User: The target is the inner membrane protein YjjP from Gammaproteobacteria: MMMEQAYQRGVTRACVQTALLLLQHGAESTVVVQMAQRLGIALGVESVECALTANAVVITTLSNQHCITTVRKIPIKASICKW

The starting antibody Fv, numbered sequentially along each chain: VH: EVQLVQSGAEVKKPGASVKVSCKASGYTFTLYWMYWVRQAPGQGLEWIGEINPQYGNGNFNEKFKSRATLTVDTSTSTAYLELSSLRSEDTAVYYCARMHRYSYWGQGTLVTVSS VL: DIQMTQSPSSLSASVGDRVTITCKASQNIETALAWFQQKPGKAPKGLIYSASRLASGVPSRFSGSGSGTDFTLTISSLQPEDFATYYCQQGLGLPITFGQGTKVEIK

In silico complex, binder last:
């Protein structure tokens, strides 16, 4: 039981790290969400929910009726001044 | 108790369209992605795409992007694969599935495309 | 596309034999590798996910190993119900791709 949840927690962190990497390389938010979800499913969780806010990525994985959520702050990116 | 029940076999002519249904029961339909795979006679497995029933988004094999559409109807817990502009090469058994930790597959739908 | 190559394409074995099937990915797929079993006229059945984790309800005689590009499915003691075709599948890169299959037959 603890080993199973530890694995799921690792998958959830990997999904968040992938989402942050994609954001830092300028991927569209829909691509970021889809790829983070794809990674989690590929690593064996049953469902992945991903929410992108202005300041954070929130990912919840579902496996064996157990949910694990990880939140990471989005690093501040350079501002582009238009006018 | 989880079941995926697919629509029956179809015979189509080249150029037609087909829509395969996959009715899910025994679980909360919107929480689990649906996976679509096909297998031509005597051949291996080919991924078509996957869809998240909660939002209708997914990932698709670019080979099919102009011809294949994955949709869901959450009120009936049913997923659909529509394939248009059928060719003889599209003759295959089409499967819906939910995986990986638990492996649930539909029974398959044979689609035959013949002139 | 990430190509998945299985070895051997077919094999003959007796009940009780240890059977090993390998799968090689054309690119690093970390541990995003699944194994499936398929009997004639039936849908595939998931055996292994994430390279080494047993799917629910799968007998413990099945095991998987590997990471990166080289992966192995092992059946420790072949049973009559294990005669089937086995497929590997990578899930890291799009499109998702399968190996060509390995047919395990009765000797």
């Amino acid at each position: 039981m603890m080993m199973e949840q530890a694995y799921q927690r690792g998958v959830t962190r990997a999904c968040v790290q992938t989402a942050l990497l994609l954001l830092q390389h300028g991927a569209e938010s829909t691509v970021v969400v889809q790829m983070a979800q794809r990674l989690g499913i590929a690593l064996g969780v049953e469902s992945v929910e991903c929410a992108l806010t202005a300041n954070a990525v929130v990912i919840t994985t579902l496996s064996n009726q157990h949910c694990i959520t990880t939140v990471r702050k989005i690093p501040i990116k350079a501002s582009i001044c238009k006018w | 108790e989880v079941q995926l029940v697919q629509s029956g076999a179809e015979v189509k002519k080249p150029g037609a369209s087909v829509k395969v249904s996959c009715k899910a029961s025994g679980y909360t339909f919107t929480l689990y992605w649906m996976y679509w795979v096909r297998q031509a006679p005597g051949q291996g497995l080919e991924w078509i795409g996957e869809i998240n029933p909660q939002y209708g988004n997914g990932n698709f094999n670019e080979k099919f992007k102009s011809r294949a559409t994955l949709t869901v109807d959450t009120s009936t817990s049913t997923a659909y694969l529509e394939l248009s502009s059928l060719r003889s090469e599209d003759t295959a058994v089409y499967y819906c599935a939910r995986m990986h930790r638990y492996s649930y597959w539909g029974q398959g739908t044979l689609v035959t495309v013949s002139s | 596309d990430i190509q998945m190559t299985q070895s051997p394409s077919s094999l003959s074995a007796s009940v009780g034999d240890r059977v090993t099937i390998t799968c090689k990915a054309s690119q690093n797929i970390e541990t995003a590798l699944a194994w499936f079993q398929q009997k004639p006229g039936k849908a595939p059945k998931g055996l292994i996910y994430s390279a080494s984790r047993l799917a629910s309800g799968v007998p413990s005689r099945f095991s998987g190993s590997g990471s990166g590009t080289d992966f192995t499915l092992t059946i420790s003691s072949l049973q009559p119900e294990d005669f089937a075709t086995y497929y590997c599948q990578q899930g890291l890169g799009l499109p998702i791709t399968f190996g060509q299959g390995t047919k395990v037959e009765i000797k």

Model: All structures and binding changes here are computed predictions, unconfirmed by measurement.

User: Do VH Y32W and Y102F make this a weaker binder?

Model: Yes, it is predicted to be weaker. Both tyrosines lie against target Glu46; VH Tyr32 also meets target Leu62, and VH Tyr102 hydrogen-bonds to target Asn64. Phenylalanine lacks the hydroxyl and tryptophan is bulkier, so either could matter, but the variant has no reliable pose to inspect.

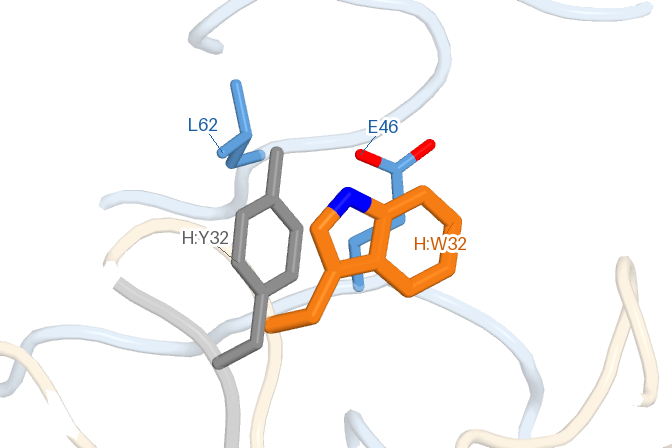
VH Y32W by target Glu46 and Leu62, with the old side chain gray, the new orange and target residues blue. Dashes in these pictures mark polar contacts in a single prediction; the text follows the consensus of the predictions, so the two can differ.

User: Is VH Y32W with Y55R going to bind worse?

Model: Yes, worse in the prediction, and it cannot be placed confidently. VH Tyr55, in CDR-H2, only grazes target Glu49. Both pairs so far share Y32W, which casts suspicion on tryptophan without isolating it.

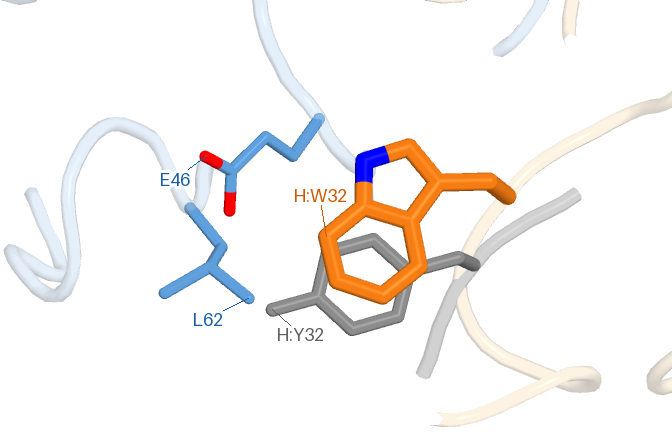
VH Y32W with target Glu46 and Leu62.

User: After VH Y55S and VL S50K, does it bind more or less avidly?

Model: Much less avidly, the modelling suggests, with no dependable pose. VH Tyr55 makes little contact, whereas VL Ser50, in CDR-L2, hydrogen-bonds to target Tyr7 and rests on Leu43. A long, charged lysine may fit poorly there.

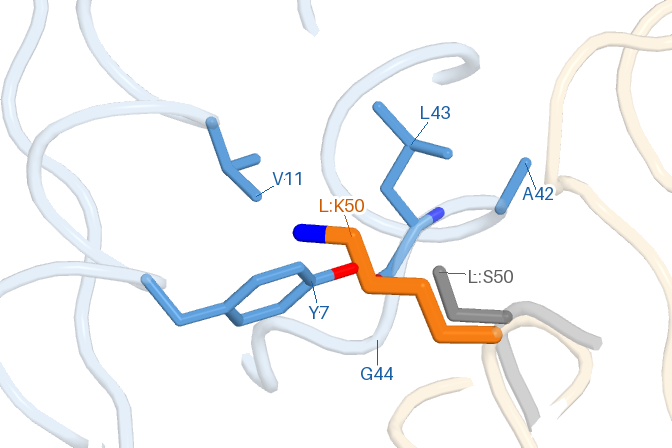
VL S50K laid onto the parent's pose, near target Tyr7 and Leu43.

User: Do VH Y55F and VL A32R reduce binding?

Model: Yes, predicted binding falls sharply, and the pose becomes uncertain. VH Phe55 merely lacks a hydroxyl, while VL Arg32 puts bulk and charge where alanine brushes the target's helical Ala42 and Leu43. That seems the likelier problem.

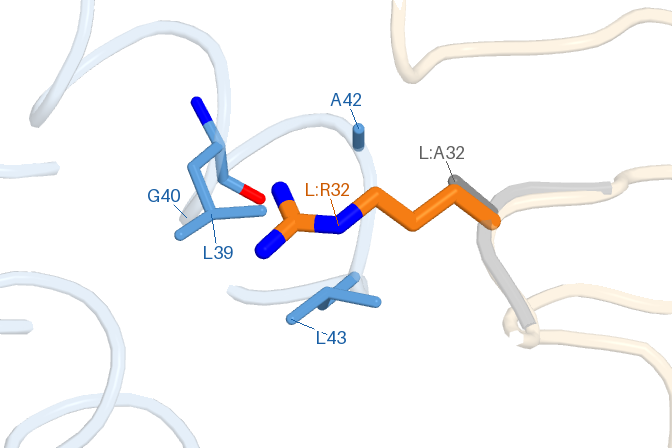
VL A32R laid onto the parent's pose, near target Ala42 and Leu43.

User: Would VL G91S tighten or loosen the grip?

Model: It is predicted to loosen it. VL Gly91, in CDR-L3, hydrogen-bonds through its backbone to target Arg38. Serine could keep that bond in principle, but no trustworthy pose emerges in this parent, so the cause is unclear.

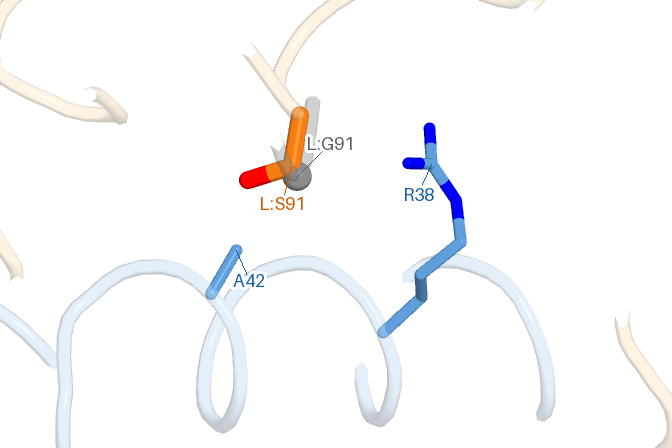
VL G91S with target Arg38 and Ala42.

User: Does VL L92I make it a weaker binder?

Model: Not weaker, just about equivalent in the prediction. VL Leu92 skims target Leu39, and isoleucine skims Met35, Arg38 and Ala42 instead. These similar side chains both sit loosely, and the parent stays.

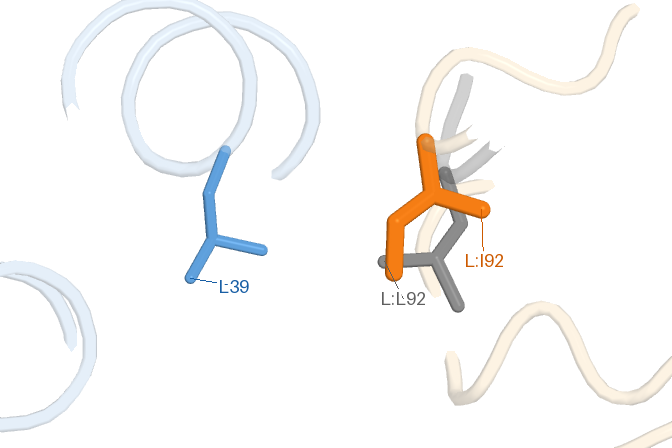
VL L92I with target Leu39.

User: Is the variant with VH Q54I and VL R53S going to bind worse?

Model: Yes, far worse as modelled, with no clear placement. VH Gln54 hardly reaches target Glu49, but VL Arg53 forms a salt bridge with target Glu4 and leans on Tyr7. Serine lacks that charge and reach, which may explain the drop.

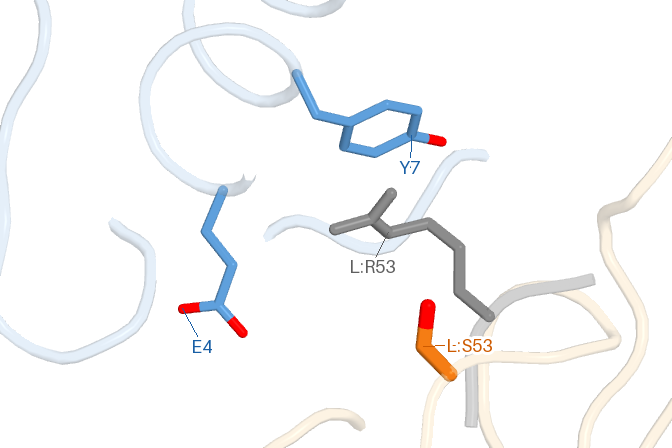
VL R53S with target Glu4 and Tyr7.

User: After VL A32V and I96P, is binding more or less avid?

Model: More avid, by prediction, so this becomes the parent. VL Val32 adds light contact with target Leu39 to that with Ala42 and Leu43, plausibly suiting this hydrophobic patch. VL Pro96, like isoleucine, just grazes target Arg38, though it may stiffen CDR-L3.

New hydrogen bonds link VH Tyr32 to target Glu46 and the VL Gly93 backbone to target Arg38, while VH Leu31 and Tyr32 stop packing against target Leu62. Neither edit can take sole credit.

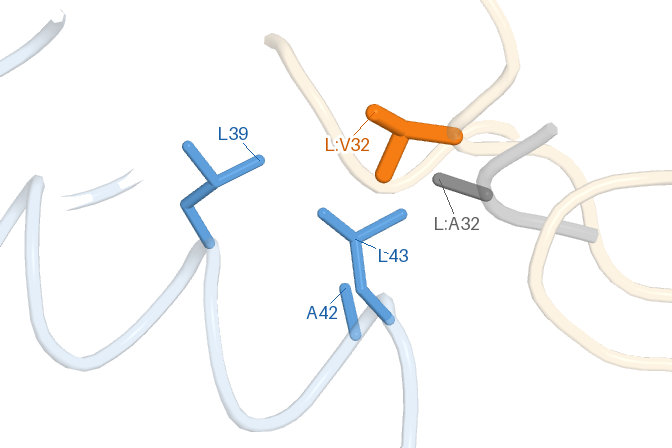
VL A32V with target Leu39, Ala42 and Leu43.

User: Do VH E50I and VL S56R reduce binding?

Model: Yes, the predicted loss is large, and no convincing pose remains. VH Glu50 forms a salt bridge with target Arg38, which isoleucine cannot do. VL Ser56 has no stable target contact, so the missing charge pair is the likelier cause.

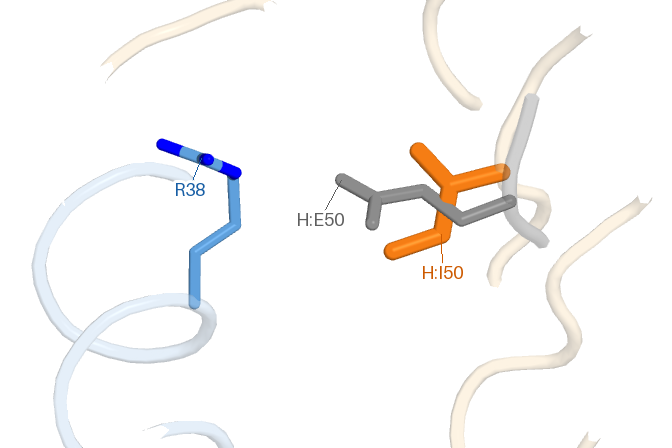
VH E50I laid onto the parent's pose, beside target Arg38.

User: Would VH R101I and Y102R tighten or loosen the grip?

Model: Loosen it greatly, according to the prediction. In CDR-H3, VH Arg101 hydrogen-bonds to target Ser63, Asn64 and the Met1 backbone; isoleucine keeps only the packing against Met3 and Gly44. VH Arg102 loses tyrosine's contact with target Glu46 and its bond to Asn64. Losing this polar network probably hurts.

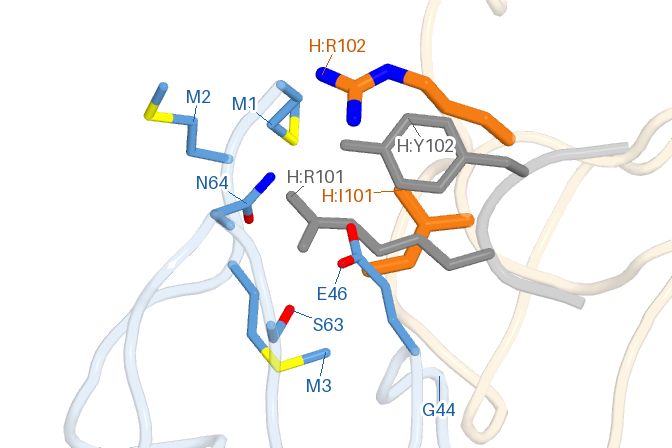
VH R101I and Y102R with target Met1, Met3, Gly44, Glu46, Ser63 and Asn64.

User: Do VL S50K and L94P make it a weaker binder?

Model: Yes, it is predicted to be much weaker, with an unresolved pose. Lysine again replaces the small serine bonded to target Tyr7, and proline replaces a leucine lying against target Arg38. Either could be responsible.

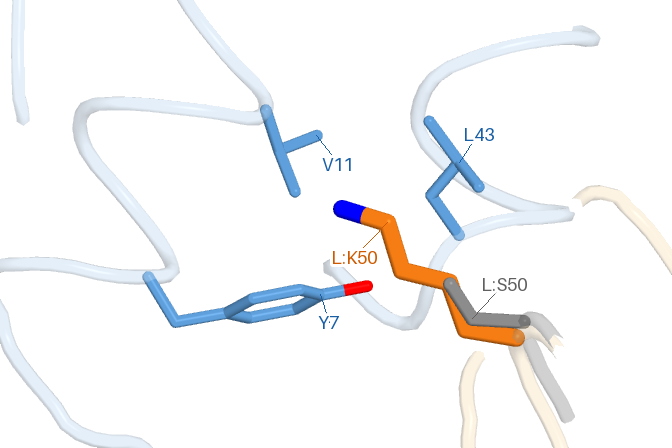
VL S50K laid onto the parent's pose, near target Tyr7, Val11 and Leu43.

User: Is VH L31T with VL G91S going to bind worse?

Model: No, better in the prediction, and both edits carry forward. VH Thr31 keeps leucine's faint contacts with target Glu46 and Ser47 and adds one with Leu62. VL Ser91 retains the backbone bond to target Arg38. These small shifts hardly explain the gain. G91S alone fared worse in the earlier parent, so its effect may depend on context, or L31T may outweigh it.

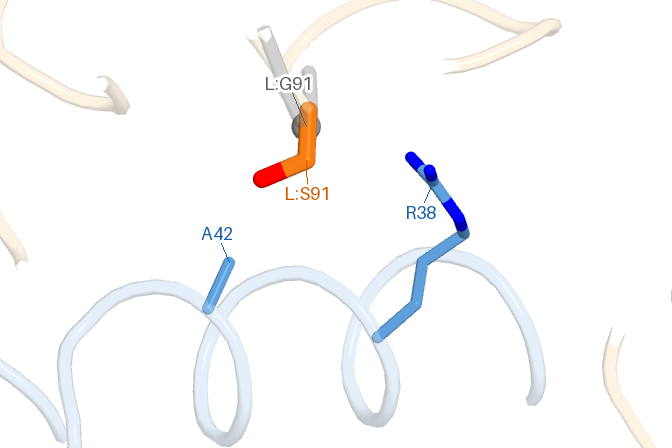
VL G91S with target Arg38 and Ala42.

User: After VH R101T and VL R53K, does it bind more or less avidly?

Model: Less avidly, the modelling suggests. VH Thr101 loses all of arginine's steady contacts, including the bonds to target Met1, Ser63 and Asn64. VL Lys53 stays against target Tyr7 but loses the Glu4 salt bridge despite keeping its charge. Arginine's reach and multiple hydrogen-bond donors may matter at either site.

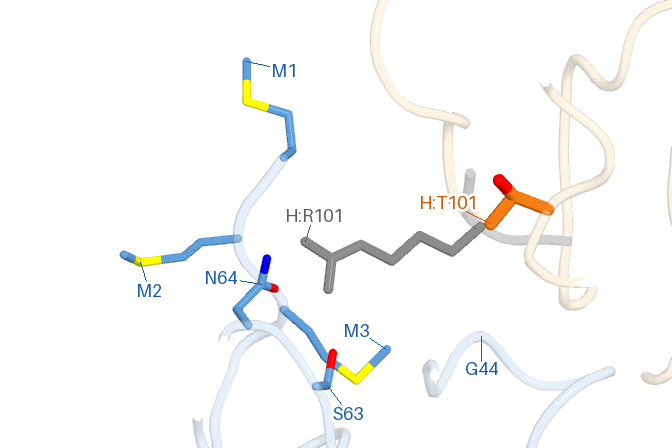
VH R101T with target Met1, Gly44, Ser63 and Asn64.

User: Does VH Y55N reduce binding?

Model: No, it increases predicted binding and gives the new parent. VH Tyr55 hydrogen-bonds to target Glu49 in the preceding design, while asparagine makes no lasting contact. However, VH His100 moves from target Ile41 and Ala42 to Glu46 and a bond with the Gly44 backbone, and VH Met99 settles against target Ile41. The benefit may be indirect, through a reseated CDR-H3.

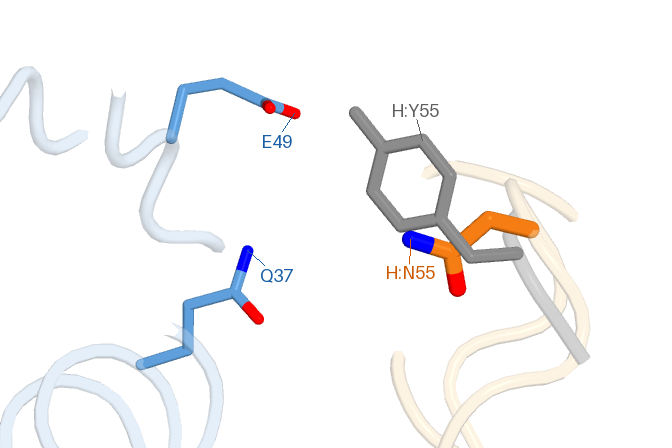
VH Y55N with target Gln37 and Glu49.

User: Would VH T31R and H100T tighten or loosen the grip?

Model: They are predicted to loosen it. VH Arg31 gains firmer contact with target Leu62, but VH Thr100 bonds to the backbone of target Ile41 instead of Gly44 and gives up histidine's packing on Val45 and Glu46. VH Met99 loses target Ile41, and VH Arg101 its bond to target Gly44. Threonine may be too short to hold this arrangement.

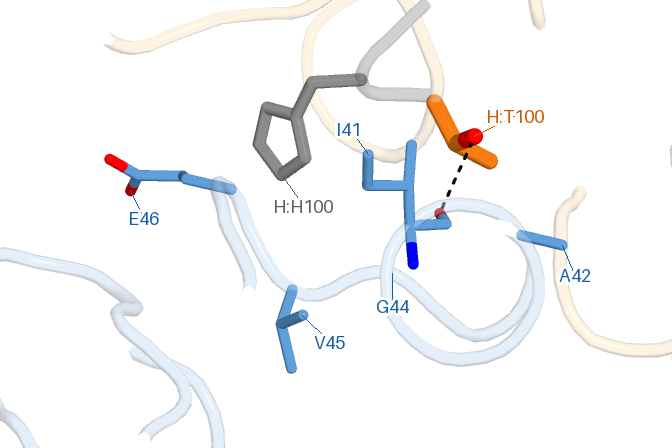
VH H100T with target Ile41, Gly44, Val45 and Glu46.

User: Do VL Y49A and L92V make it a weaker binder?

Model: Yes, far weaker by prediction, with no credible pose. The framework residue VL Tyr49 covers target Leu43 and Gly44, which alanine is too small to do. VL Leu92 only brushes target Arg38 and Leu39, so the lost ring is the likelier cause.

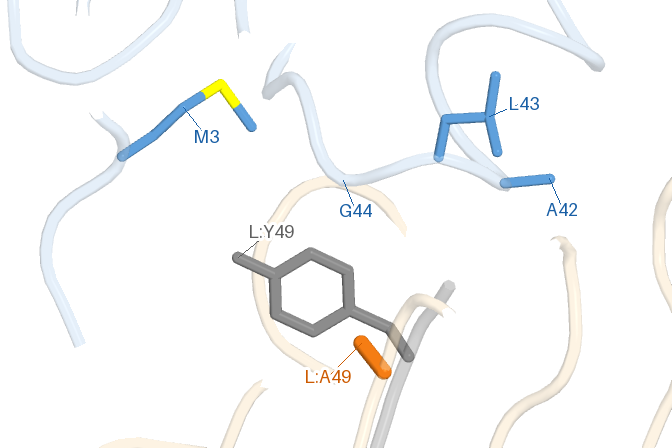
VL Y49A laid onto the parent's pose, near target Leu43 and Gly44.

User: Which design is best overall?

Model: The one with VH L31T and Y55N plus VL A32V, G91S and I96P. It is predicted to bind far better than the start, with a confidently modelled interface: VH: EVQLVQSGAEVKKPGASVKVSCKASGYTFTTYWMYWVRQAPGQGLEWIGEINPQNGNGNFNEKFKSRATLTVDTSTSTAYLELSSLRSEDTAVYYCARMHRYSYWGQGTLVTVSS VL: DIQMTQSPSSLSASVGDRVTITCKASQNIETVLAWFQQKPGKAPKGLIYSASRLASGVPSRFSGSGSGTDFTLTISSLQPEDFATYYCQQSLGLPPTFGQGTKVEIK

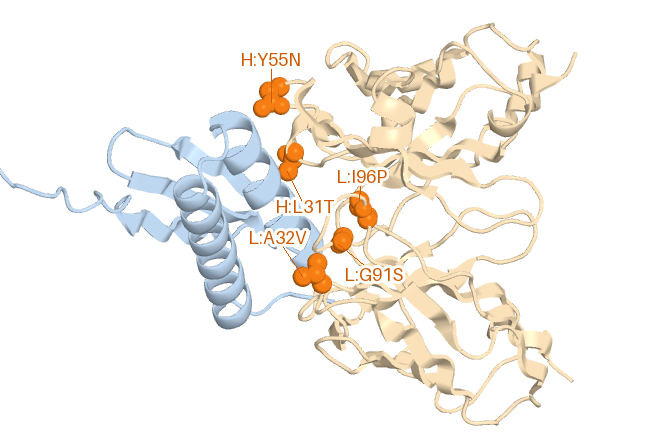
The final complex, target pale blue and binder pale orange, with side chains that differ from the start as orange spheres.

User: What does this target want from a binder?

Model: The predictions favor surrounding target Arg38 with an acid at VH Glu50, a backbone hydrogen bond from VL Ser91, and packing from VH Trp33 and VL Leu94. Nearby, target Ile41 and Leu43 suit the hydrophobic surfaces of VH Met99 and VL Tyr49, with a modest valine at VL 32.

Target Gly44 takes backbone hydrogen bonds from VH His100 and Arg101, and target Glu46 pairs with VH Tyr32. Target Tyr7 suits a small hydrogen-bonding VL Ser50 alongside VL Arg53. At VH 55, asparagine is favored over tyrosine.

The predictions argue against long, charged residues at VL 32 or 50, tryptophan at VH 32, and replacing VH Glu50, His100 or Arg101 or VL Tyr49 or Arg53. These warnings all come from paired edits, so each remains an inference.